# Mutating an antibody Fv against a bacterial Clan AA aspartic protease

The target is a bacterial Clan AA aspartic protease.

Target sequence: MILTGRIDEKNQLWVSMTVGGLHSKQTIEALIDTGFNGELLLPLQIAIPLGLQLAGAAPYRLADGSISQQMLFTANIGWGTTSRTATVNVVNSDTALIGGGLLHGYILLVDFQKKQLVIKEPGVDEPSPSQPPSKKSKSSTLKKKGGK

Starting Fv, numbered sequentially along each chain: VH: QVQLQQSDAELVKPGASVKISCKASGYKSTNFAMHWVKQKPEQGLEWIGYIDSGFDDTKYNEKFKGKATLTADKSSSTAYMQLNSLTSEDSAVYFCKMADYDYWGQGTTLTVSS VL: DIVMTQSQKFMSTSLGNRVSVTCKASQNIYFKLAWFQQKPGQSPKTLIYSASFRFSGVPDRFTGSGSGTDFTLTINNVQSEDLAEYFCQQLDPQYLTFGGGTKLEIK

A model of the two together, with the target as the first chain:
């Protein structure tokens, strides 16, 4: 997987992705937040129409040091050009977040000078072996015949 | 590593149908998105459409609606493209392309000849 | 829909020269562009991803530049094995959009 994002004028790191639930799917812009330990955080207004499946609850430490229970959901996500299941925190916010849970196992490349952002699997950009042309034609197409 | 193996070259008559396969092997995600691309020697690369097994979704380039039908078999990690009502304009090399930049099938040459 | 335009269909050069292949997007695509090389009878191979990142094993004489709408693949010190067609591609999760291609001839 190689996923190309963008860096805005405020140096925020954005990635486009698809999120789907039982009822619908939507393409969203999500902010990379390495301080968020979960996988995906969705604003309530994005999450409700999707029909996400409840997966459980987990404790969450607030900025004042108190502990709160947050509801966790399951969604399908388009992550690069592949899809997977993700755990989703749903909160009253304006911005979707990609957390360390989704970034785990990937290389995050950030160039603030060029404003360039890439997420990739280790070694994915190694050249695939090219398939050489067959030296001898063993194709049955020249000997037979159309149809199925 | 992922490899995409396409079915063999086809020589068919006008009006026939053909079904081209593309089998993925290697790092098996339970879900895959497979794109199909047409290449004529003089016209470059044209995107036909994709099938996404994770969202049970297909999308077609408007030019190929009615010409191409995309299906997939998750259990065998194989995508299929059926081309109908073949004419000489359908003679081309057809590629499957998975999700990432470097996952291309070897190509399937289709020749439609009277 | 995004249209990718390669205005030069053919280019001819000599060994050791520098050549630049251009690609223009109909709207801002940021850095969401790849360059492919296709030699006769082969599948396309990725040279450059995310506009400027070289795949491992790609010679450093291949460089990608640009962002937004205007992109360039530069081949320095052209070698005989660089005889190929070069395509740009915009990546959208639900669309693949290709430039028309640029055939490089080496004399």
């Amino acid at each position: 997987m190689i996923l190309t994002g963008r860096i805005d004028e405020k140096n925020q790191l954005w990635v486009s992705m698809t999120v789907g639930g039982l009822h619908s799917k939507q393409t969203i812009e999500a902010l990379i937040d390495t301080g968020f330990n979960g996988e995906l955080l969705l604003p309530l207004q994005i999450a409700i129409p999707l029909g996400l499946q409840l997966a459980g609850a987990a404790p969450y430490r607030l900025a004042d040091g108190s502990i709160s229970q947050q509801m966790l959901f399951t969604a399908n996500i388009g992550w690069g050009t592949t899809s997977r299941t993700a755990t989703v925190n749903v909160v009253n916010s304006d911005t979707a977040l990609i957390g360390g849970g989704l970034l785990h196992g990937y290389i995050l490349l950030v160039d603030f000078q060029k404003k360039q952002l890439v997420i990739k699997e280790p070694g994915v950009d190694e050249p695939s072996p090219s398939q050489p042309p067959s030296k001898k034609s063993k194709s049955s197409t020249l000997k037979k015949k159309g149809g199925k | 590593q992922v490899q995409l193996q396409q079915s063999d070259a086809e020589l068919v008559k006008p009006g026939a149908s053909v079904k081209i396969s593309c089998k993925a092997s290697g790092y098996k995600s339970t879900n895959f998105a497979m794109h199909w691309v047409k290449q004529k020697p003089e016209q470059g690369l044209e995107w036909i459409g994709y099938i996404d097994s994770g969202f049970d979704d297909t999308k077609y380039n408007e030019k190929f609606k009615g010409k191409a039908t995309l299906t997939a078999d998750k259990s065998s990690s194989t995508a299929y493209m059926q081309l109908n009502s073949l004419t000489s304009e359908d003679s081309a090399v057809y590629f499957c392309k998975m999700a990432d930049y470097d996952y291309w099938g070897q190509g399937t040459t289709l020749t439609v000849s009277s | 829909d995004i249209v990718m335009t390669q205005s030069q269909k053919f280019m001819s050069t000599s060994l050791g020269n520098r050549v630049s292949v251009t690609c223009k997007a109909s709207q801002n695509i940021y850095f969401k562009l790849a360059w492919f090389q296709q030699k006769p009878g082969q599948s396309p191979k990725t040279l450059i991803y995310s506009a400027s990142f070289r795949f491992s094993g790609v010679p450093d004489r291949f460089t990608g530049s640009g962002s937004g709408t205007d992109f360039t693949l530069t081949i320095n010190n052209v070698q005989s094995e660089d005889l190929a067609e070069y395509f740009c591609q915009q990546l959208d999760p639900q669309y693949l959009t290709f430039g028309g291609g640029t055939k490089l001839e080496i004399k």

All structures and binding outcomes here are predicted, not measured.

Mutant 1. We evaluate heavy-chain Gly54 to Leu and Asp100 to Gln. This binder is predicted to bind more weakly than the starting design. Leu54 gains packing against target Asn76 and Ser83, but the pose shifts, and Gln100 loses the aspartate's hydrogen bonds to target Met1, Ile2 and Thr81. That loss may outweigh the gain.

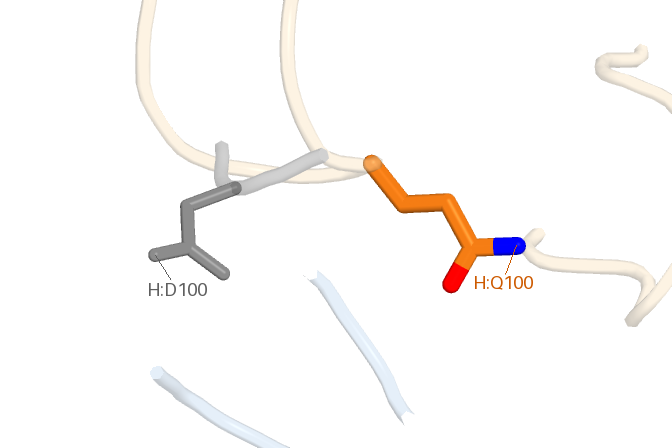
Heavy-chain Asp100 to Gln, with the old side chain (gray) overlaid on the new (orange); target residues, blue in other close-ups, are too distant to draw. Dashes in these pictures mark polar contacts in a single prediction; the description keeps to bonds found in a majority of the models.

Mutant 2. Consider heavy-chain Phe55 to Gln and Tyr103 to Leu, which worsen predicted binding. The Phe55 ring in CDR-H2 lies across target Thr18, Lys25, Asn76, Ile77 and Gly78, whereas glutamine reaches only target Ser83. Position 103 hardly engages either way, so the missing ring is the likelier cause.

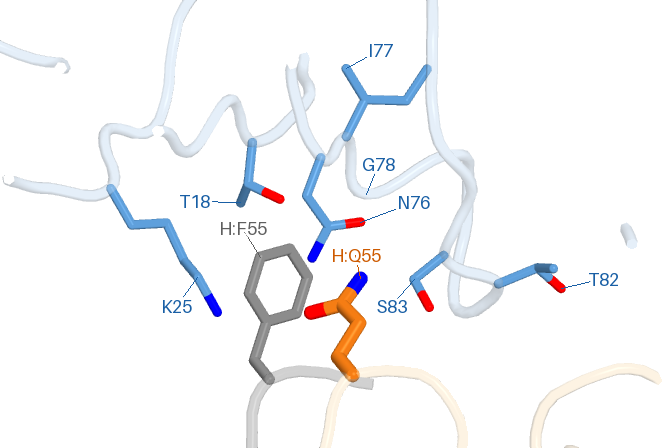
Heavy-chain Phe55 to Gln, with target Thr18, Lys25, Asn76 and Ser83.

Mutant 3. With light-chain Phe31 to Leu, Lys32 to Leu and Ser56 to His, predicted binding is far worse than at the start. The leucines keep the contacts with target Gln116 and Thr4. His56 rests against target Glu126 and Pro127, but the backbone hydrogen bond to target Asp125 disappears as the pose shifts, which may contribute.

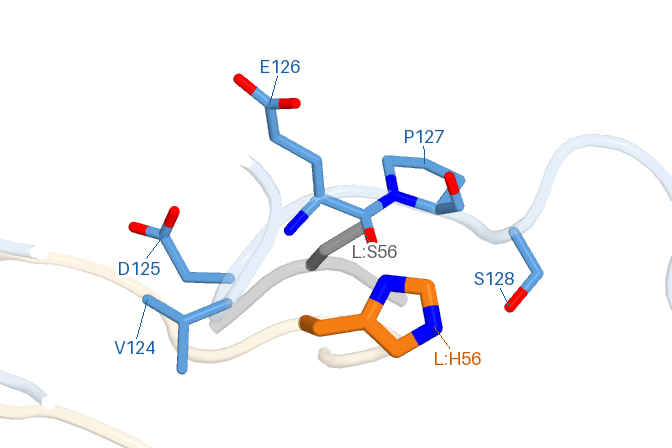
Light-chain Ser56 to His, overlaid in the new pose, with target Asp125, Glu126 and Pro127.

Mutant 4. Introduced together, heavy-chain Ser29 to Tyr and Ala99 to Ser and light-chain Phe31 to Thr improve predicted affinity. Ser29 only grazes the target, while the longer tyrosine packs against target Thr82 and hydrogen-bonds to Glu121, a plausible source of the gain. Ser99 eases away from target Thr81 as heavy-chain Met98 settles against it, and Thr31 still meets target Gln116. All three mutations carry forward.

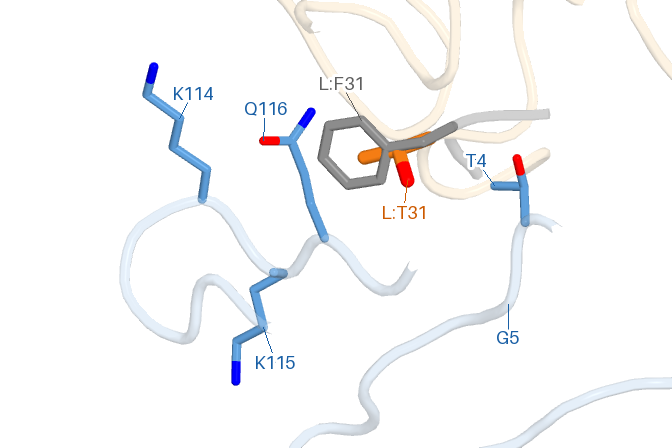
Light-chain Phe31 to Thr, with target Thr4, Lys115 and Gln116.

Mutant 5. Heavy-chain Met98 to Phe with light-chain Ser50 to Asn brings little predicted change from the best design so far. Phe98 keeps the contact with target Thr81. Asn50 trades a hydrogen bond to target Thr4 for packing against Thr4 and Val118, perhaps an even exchange. Neither is kept.

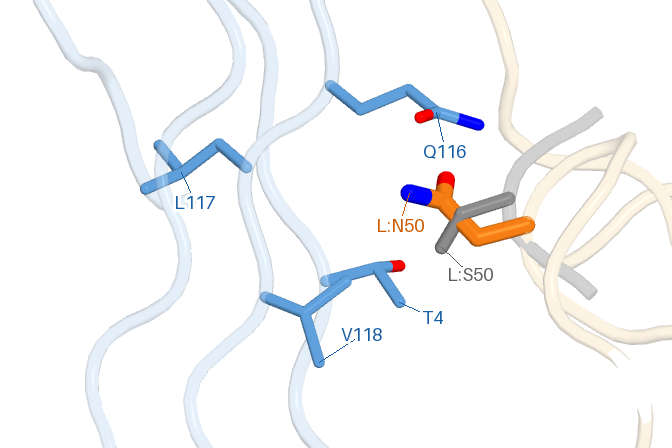
Light-chain Ser50 to Asn, with target Thr4, Gln116 and Val118.

Mutant 6. When heavy-chain Phe55 to Tyr and Tyr101 to Glu are introduced, the modelled complex is weaker. Tyr55 hydrogen-bonds to the backbone of target Asn76 and Ile77 but packs less broadly. Glu101 swaps a hydrogen bond to target Thr4 for bonds to the target's N-terminal backbone, yet sits near target Glu121, where like charges may repel.

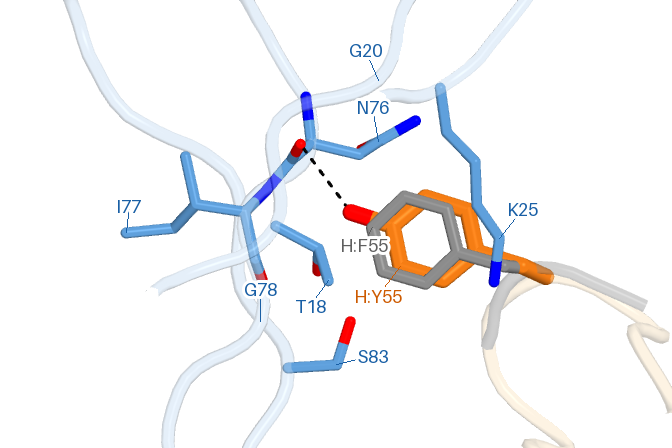
Heavy-chain Phe55 to Tyr, with target Lys25, Asn76 and Ile77.

Mutant 7. We evaluate heavy-chain Tyr29 to Phe and light-chain Thr31 to Phe. Predicted binding is far weaker than for the best design so far. No reliable pose emerges, so the new contacts are unknown. Phe29 lacks the hydroxyl that bonds to target Glu121, and Phe31 restores bulk where threonine meets target Gln116; either could matter.

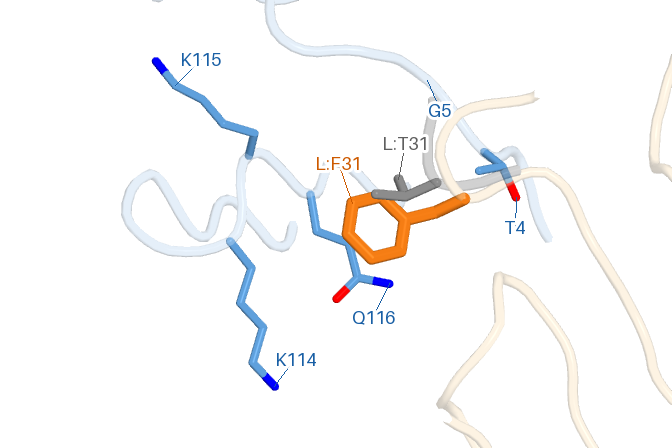
Light-chain Thr31 to Phe, with target Thr4, Lys115 and Gln116.

Mutant 8. Consider heavy-chain Phe55 to Tyr with light-chain Tyr49 to Phe and Ser52 to Asp, which greatly worsen predicted binding. The binder cannot be placed with confidence. Possible causes include removing the Tyr49 hydroxyl, which bonds to target Lys120 and Asp125, and adding charge where Ser52 bonds to target Gln116.

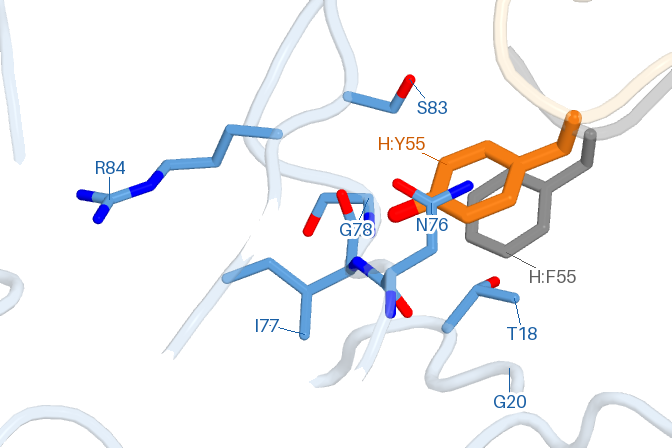
Heavy-chain Phe55 to Tyr, overlaid on the earlier pose, with target Thr18, Asn76 and Ile77.

Mutant 9. With heavy-chain Tyr101 to Trp and light-chain Lys32 to Gly and Phe55 to Asp, predicted binding is worse. Trp101 still touches target Ile2 but drops the hydrogen bond to Thr4. Gly32 has no side chain to reach target Thr4 and Gly5. Asp55 loses the ring's packing against target Ile2 and Asp125, an acidic neighbour that probably disfavors another carboxylate.

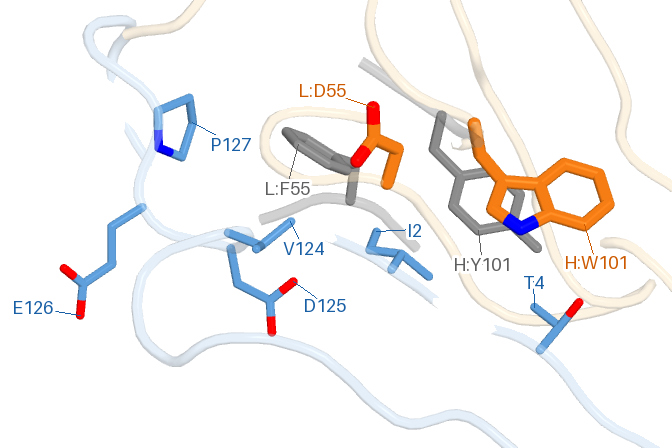
Heavy-chain Tyr101 to Trp and light-chain Phe55 to Asp, with target Ile2, Thr4 and Asp125.

Mutant 10. Introduced together, heavy-chain Asp102 to Pro and light-chain Phe53 to Leu improve predicted affinity. Leu53 stays against target Gln116 and exchanges Val118 for Leu109. Position 102 makes little contact before or after, but proline may stiffen CDR-H3, and it removes a charge near an acidic target loop. In the shifted pose, heavy-chain Tyr101 moves from target Ile2 and Thr4 to Val124. Both mutations carry forward.

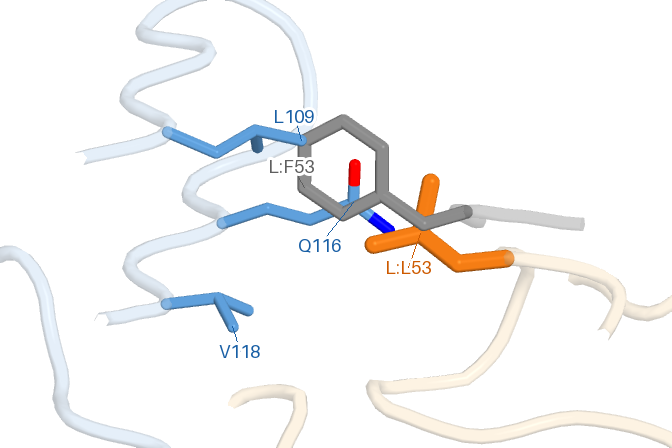
Light-chain Phe53 to Leu, with target Leu109, Gln116 and Val118.

Mutant 11. Heavy-chain Lys28 to Thr with Phe55 to Tyr is a large predicted regression from the best design so far. The Lys28 salt bridge to target Glu121 is gone and the binder docks differently, with Thr28 bonding to the backbone of target Leu22 and His23. Tyr55 bonds to target Thr18 but gives up much of the phenylalanine's packing.

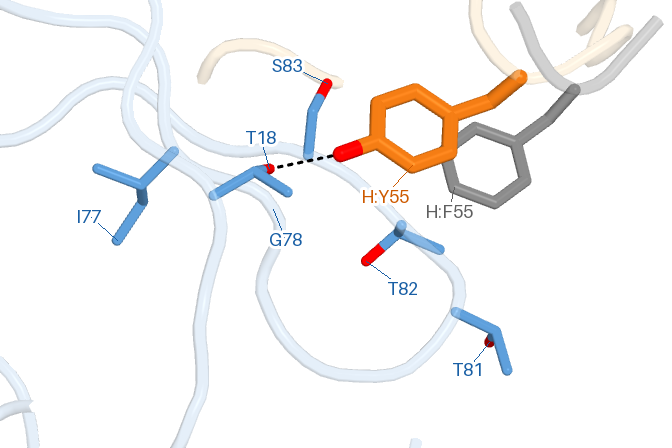
Heavy-chain Phe55 to Tyr, overlaid in the new pose, with target Thr18, Gly78 and Ser83.

Mutant 12. When heavy-chain Asn31 to Tyr and light-chain Ser56 to Asp are introduced, the modelled complex is weaker. Each replaces a hydrogen bond with packing alone: Tyr31 at target Ser83, and Asp56 at target Asp125. Asp56 also puts negative charge beside target Asp125 and Glu126, which is probably unfavorable.

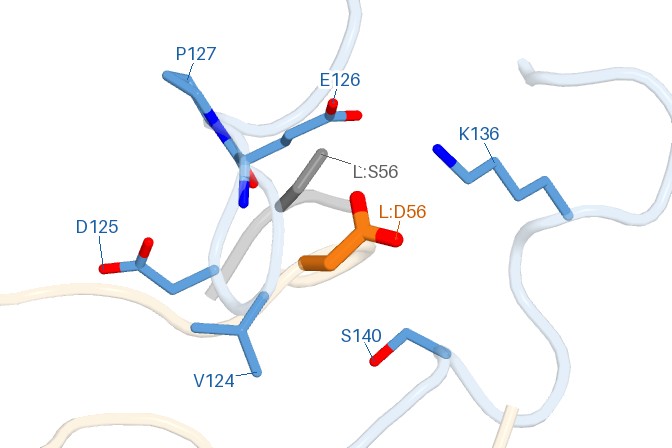
Light-chain Ser56 to Asp, overlaid in the new pose, with target Asp125 and Glu126.

Mutant 13. We evaluate light-chain Thr31 to Ile and Leu53 to Ile. This binder is expected to bind more weakly than the best design so far. Ile31 packs against target Thr4 and Gln116 but has no hydroxyl to bond to the backbone of target Lys115. Ile53, which branches closer to its backbone than leucine, no longer reaches target Leu109.

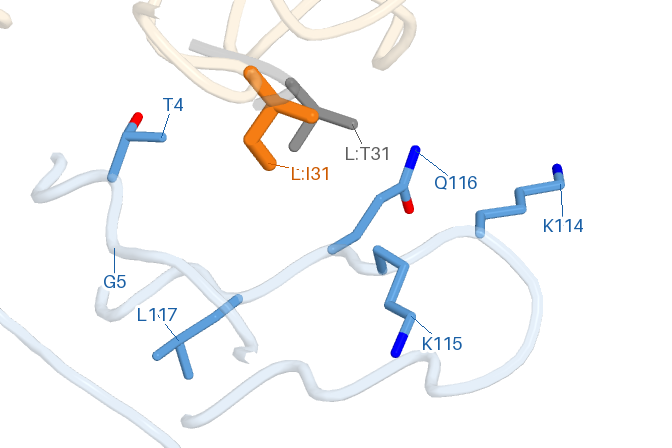
Light-chain Thr31 to Ile, with target Thr4, Lys115 and Gln116.

Mutant 14. Consider heavy-chain Asn31 to Ser and light-chain Lys32 to Asn, which leave predicted binding about the same. Ser31 keeps and extends the hydrogen bonding to target Thr82 and Ser83, while Asn32 bonds to target Thr4 in place of lysine's packing. Small polar residues seem tolerated here, though neither is kept.

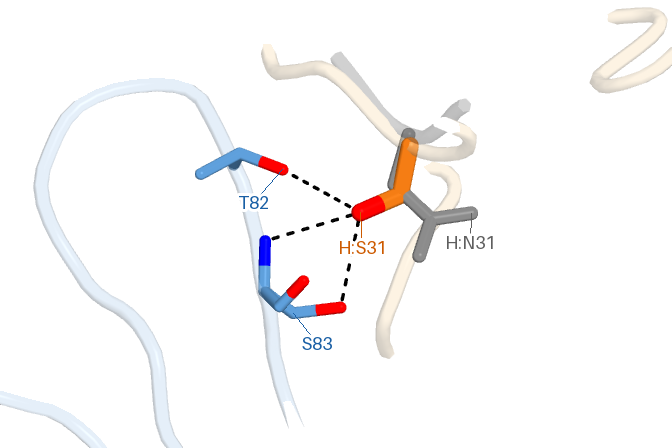
Heavy-chain Asn31 to Ser, with target Thr82 and Ser83.

Mutant 15. With heavy-chain Ala33 to Asn and light-chain Phe55 to Leu, predicted binding is better. Ala33 offers only a backbone hydrogen bond to target Thr81. Asparagine keeps it, adds packing, and bonds through its amide to the backbone of target Gly80 and Thr81. Leu55 preserves the contact with target Asp125, so Asn33 is the likelier contributor, though it is not tested alone. Both carry forward.

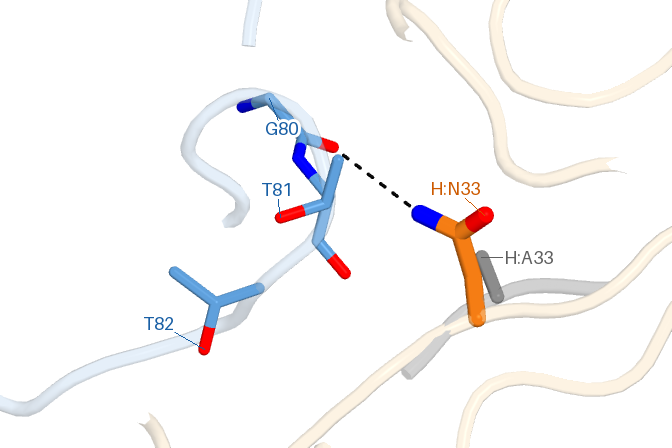
Heavy-chain Ala33 to Asn, with target Gly80, Thr81 and Thr82.

Mutant 16. Introduced together, heavy-chain Pro102 to Leu and Tyr103 to Ser compromise predicted affinity. Leu102 keeps the contact proline now makes with target Ile2 and adds Asp125. Serine, however, appears too short to replace the Tyr103 hydrogen bond to the backbone of target Val124.

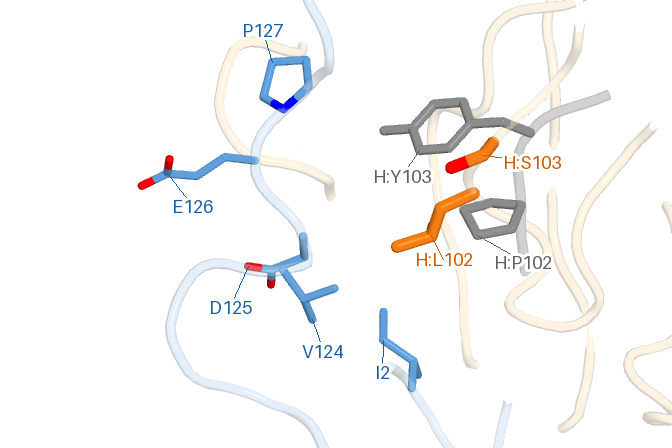
Heavy-chain Pro102 to Leu and Tyr103 to Ser, with target Ile2, Val124 and Asp125.

Mutant 17. Heavy-chain Tyr27 to Leu, Tyr29 to His and Pro102 to Val give a predicted regression from the best design so far. Leu27 loses the tyrosine's packing and hydrogen bonds at target Thr81. His29 still meets target Thr82 but no longer bonds to Glu121. Val102 stays against target Ile2, pointing to the lost tyrosines, although a looser CDR-H3 could contribute.

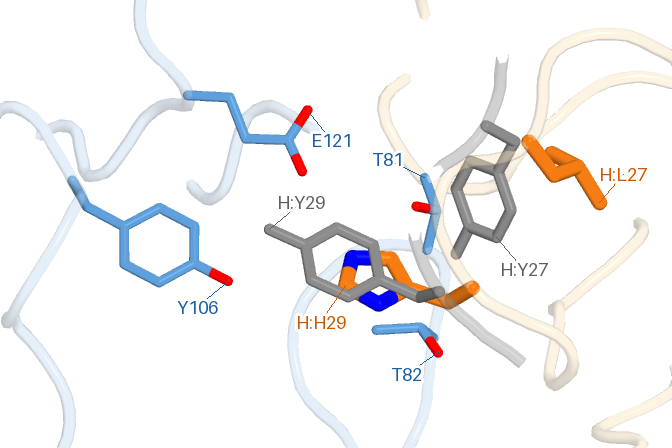
Heavy-chain Tyr29 to His and Tyr27 to Leu, with target Thr81, Thr82 and Glu121.

The best design overall is mutant 15, with a confidently modelled interface and far better predicted binding than the start. It carries heavy-chain Tyr29, Asn33, Ser99 and Pro102, and light-chain Thr31, Leu53 and Leu55.

Final sequence: VH: QVQLQQSDAELVKPGASVKISCKASGYKYTNFNMHWVKQKPEQGLEWIGYIDSGFDDTKYNEKFKGKATLTADKSSSTAYMQLNSLTSEDSAVYFCKMSDYPYWGQGTTLTVSS VL: DIVMTQSQKFMSTSLGNRVSVTCKASQNIYTKLAWFQQKPGQSPKTLIYSASLRLSGVPDRFTGSGSGTDFTLTINNVQSEDLAEYFCQQLDPQYLTFGGGTKLEIK

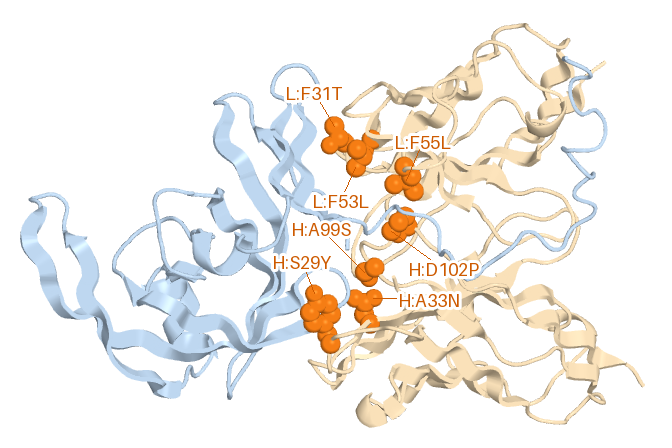
The final complex, with the target pale blue, the binder pale orange and side chains that differ from the start as orange spheres.

The predictions favor a binder that grips the target's Gly80 to Ser83 stretch with hydrogen-bonding side chains: heavy-chain Tyr27, Asn33, and Asn or Ser at 31. Heavy-chain Tyr29 packs there too and reaches target Glu121. They also favor heavy-chain Phe55 across the strands around target Thr18 and Asn76, heavy-chain Asp100 and Pro102 by the target's N-terminus, and heavy-chain Tyr103 reaching target Val124.

On the light chain, they favor Tyr49 against target Ile2, small polar residues at 31, 50 and 52 near target Thr4 and Gln116, leucines at 53 and 55, and serine at 56.

The predictions disfavor acidic side chains near target Glu121, Asp125 and Glu126, and the removal of hydrogen-bonding tyrosines. Every mutant replacing heavy-chain Phe55, even with tyrosine, also fares worse. Because the mutations always come in groups, each single-position preference remains an inference.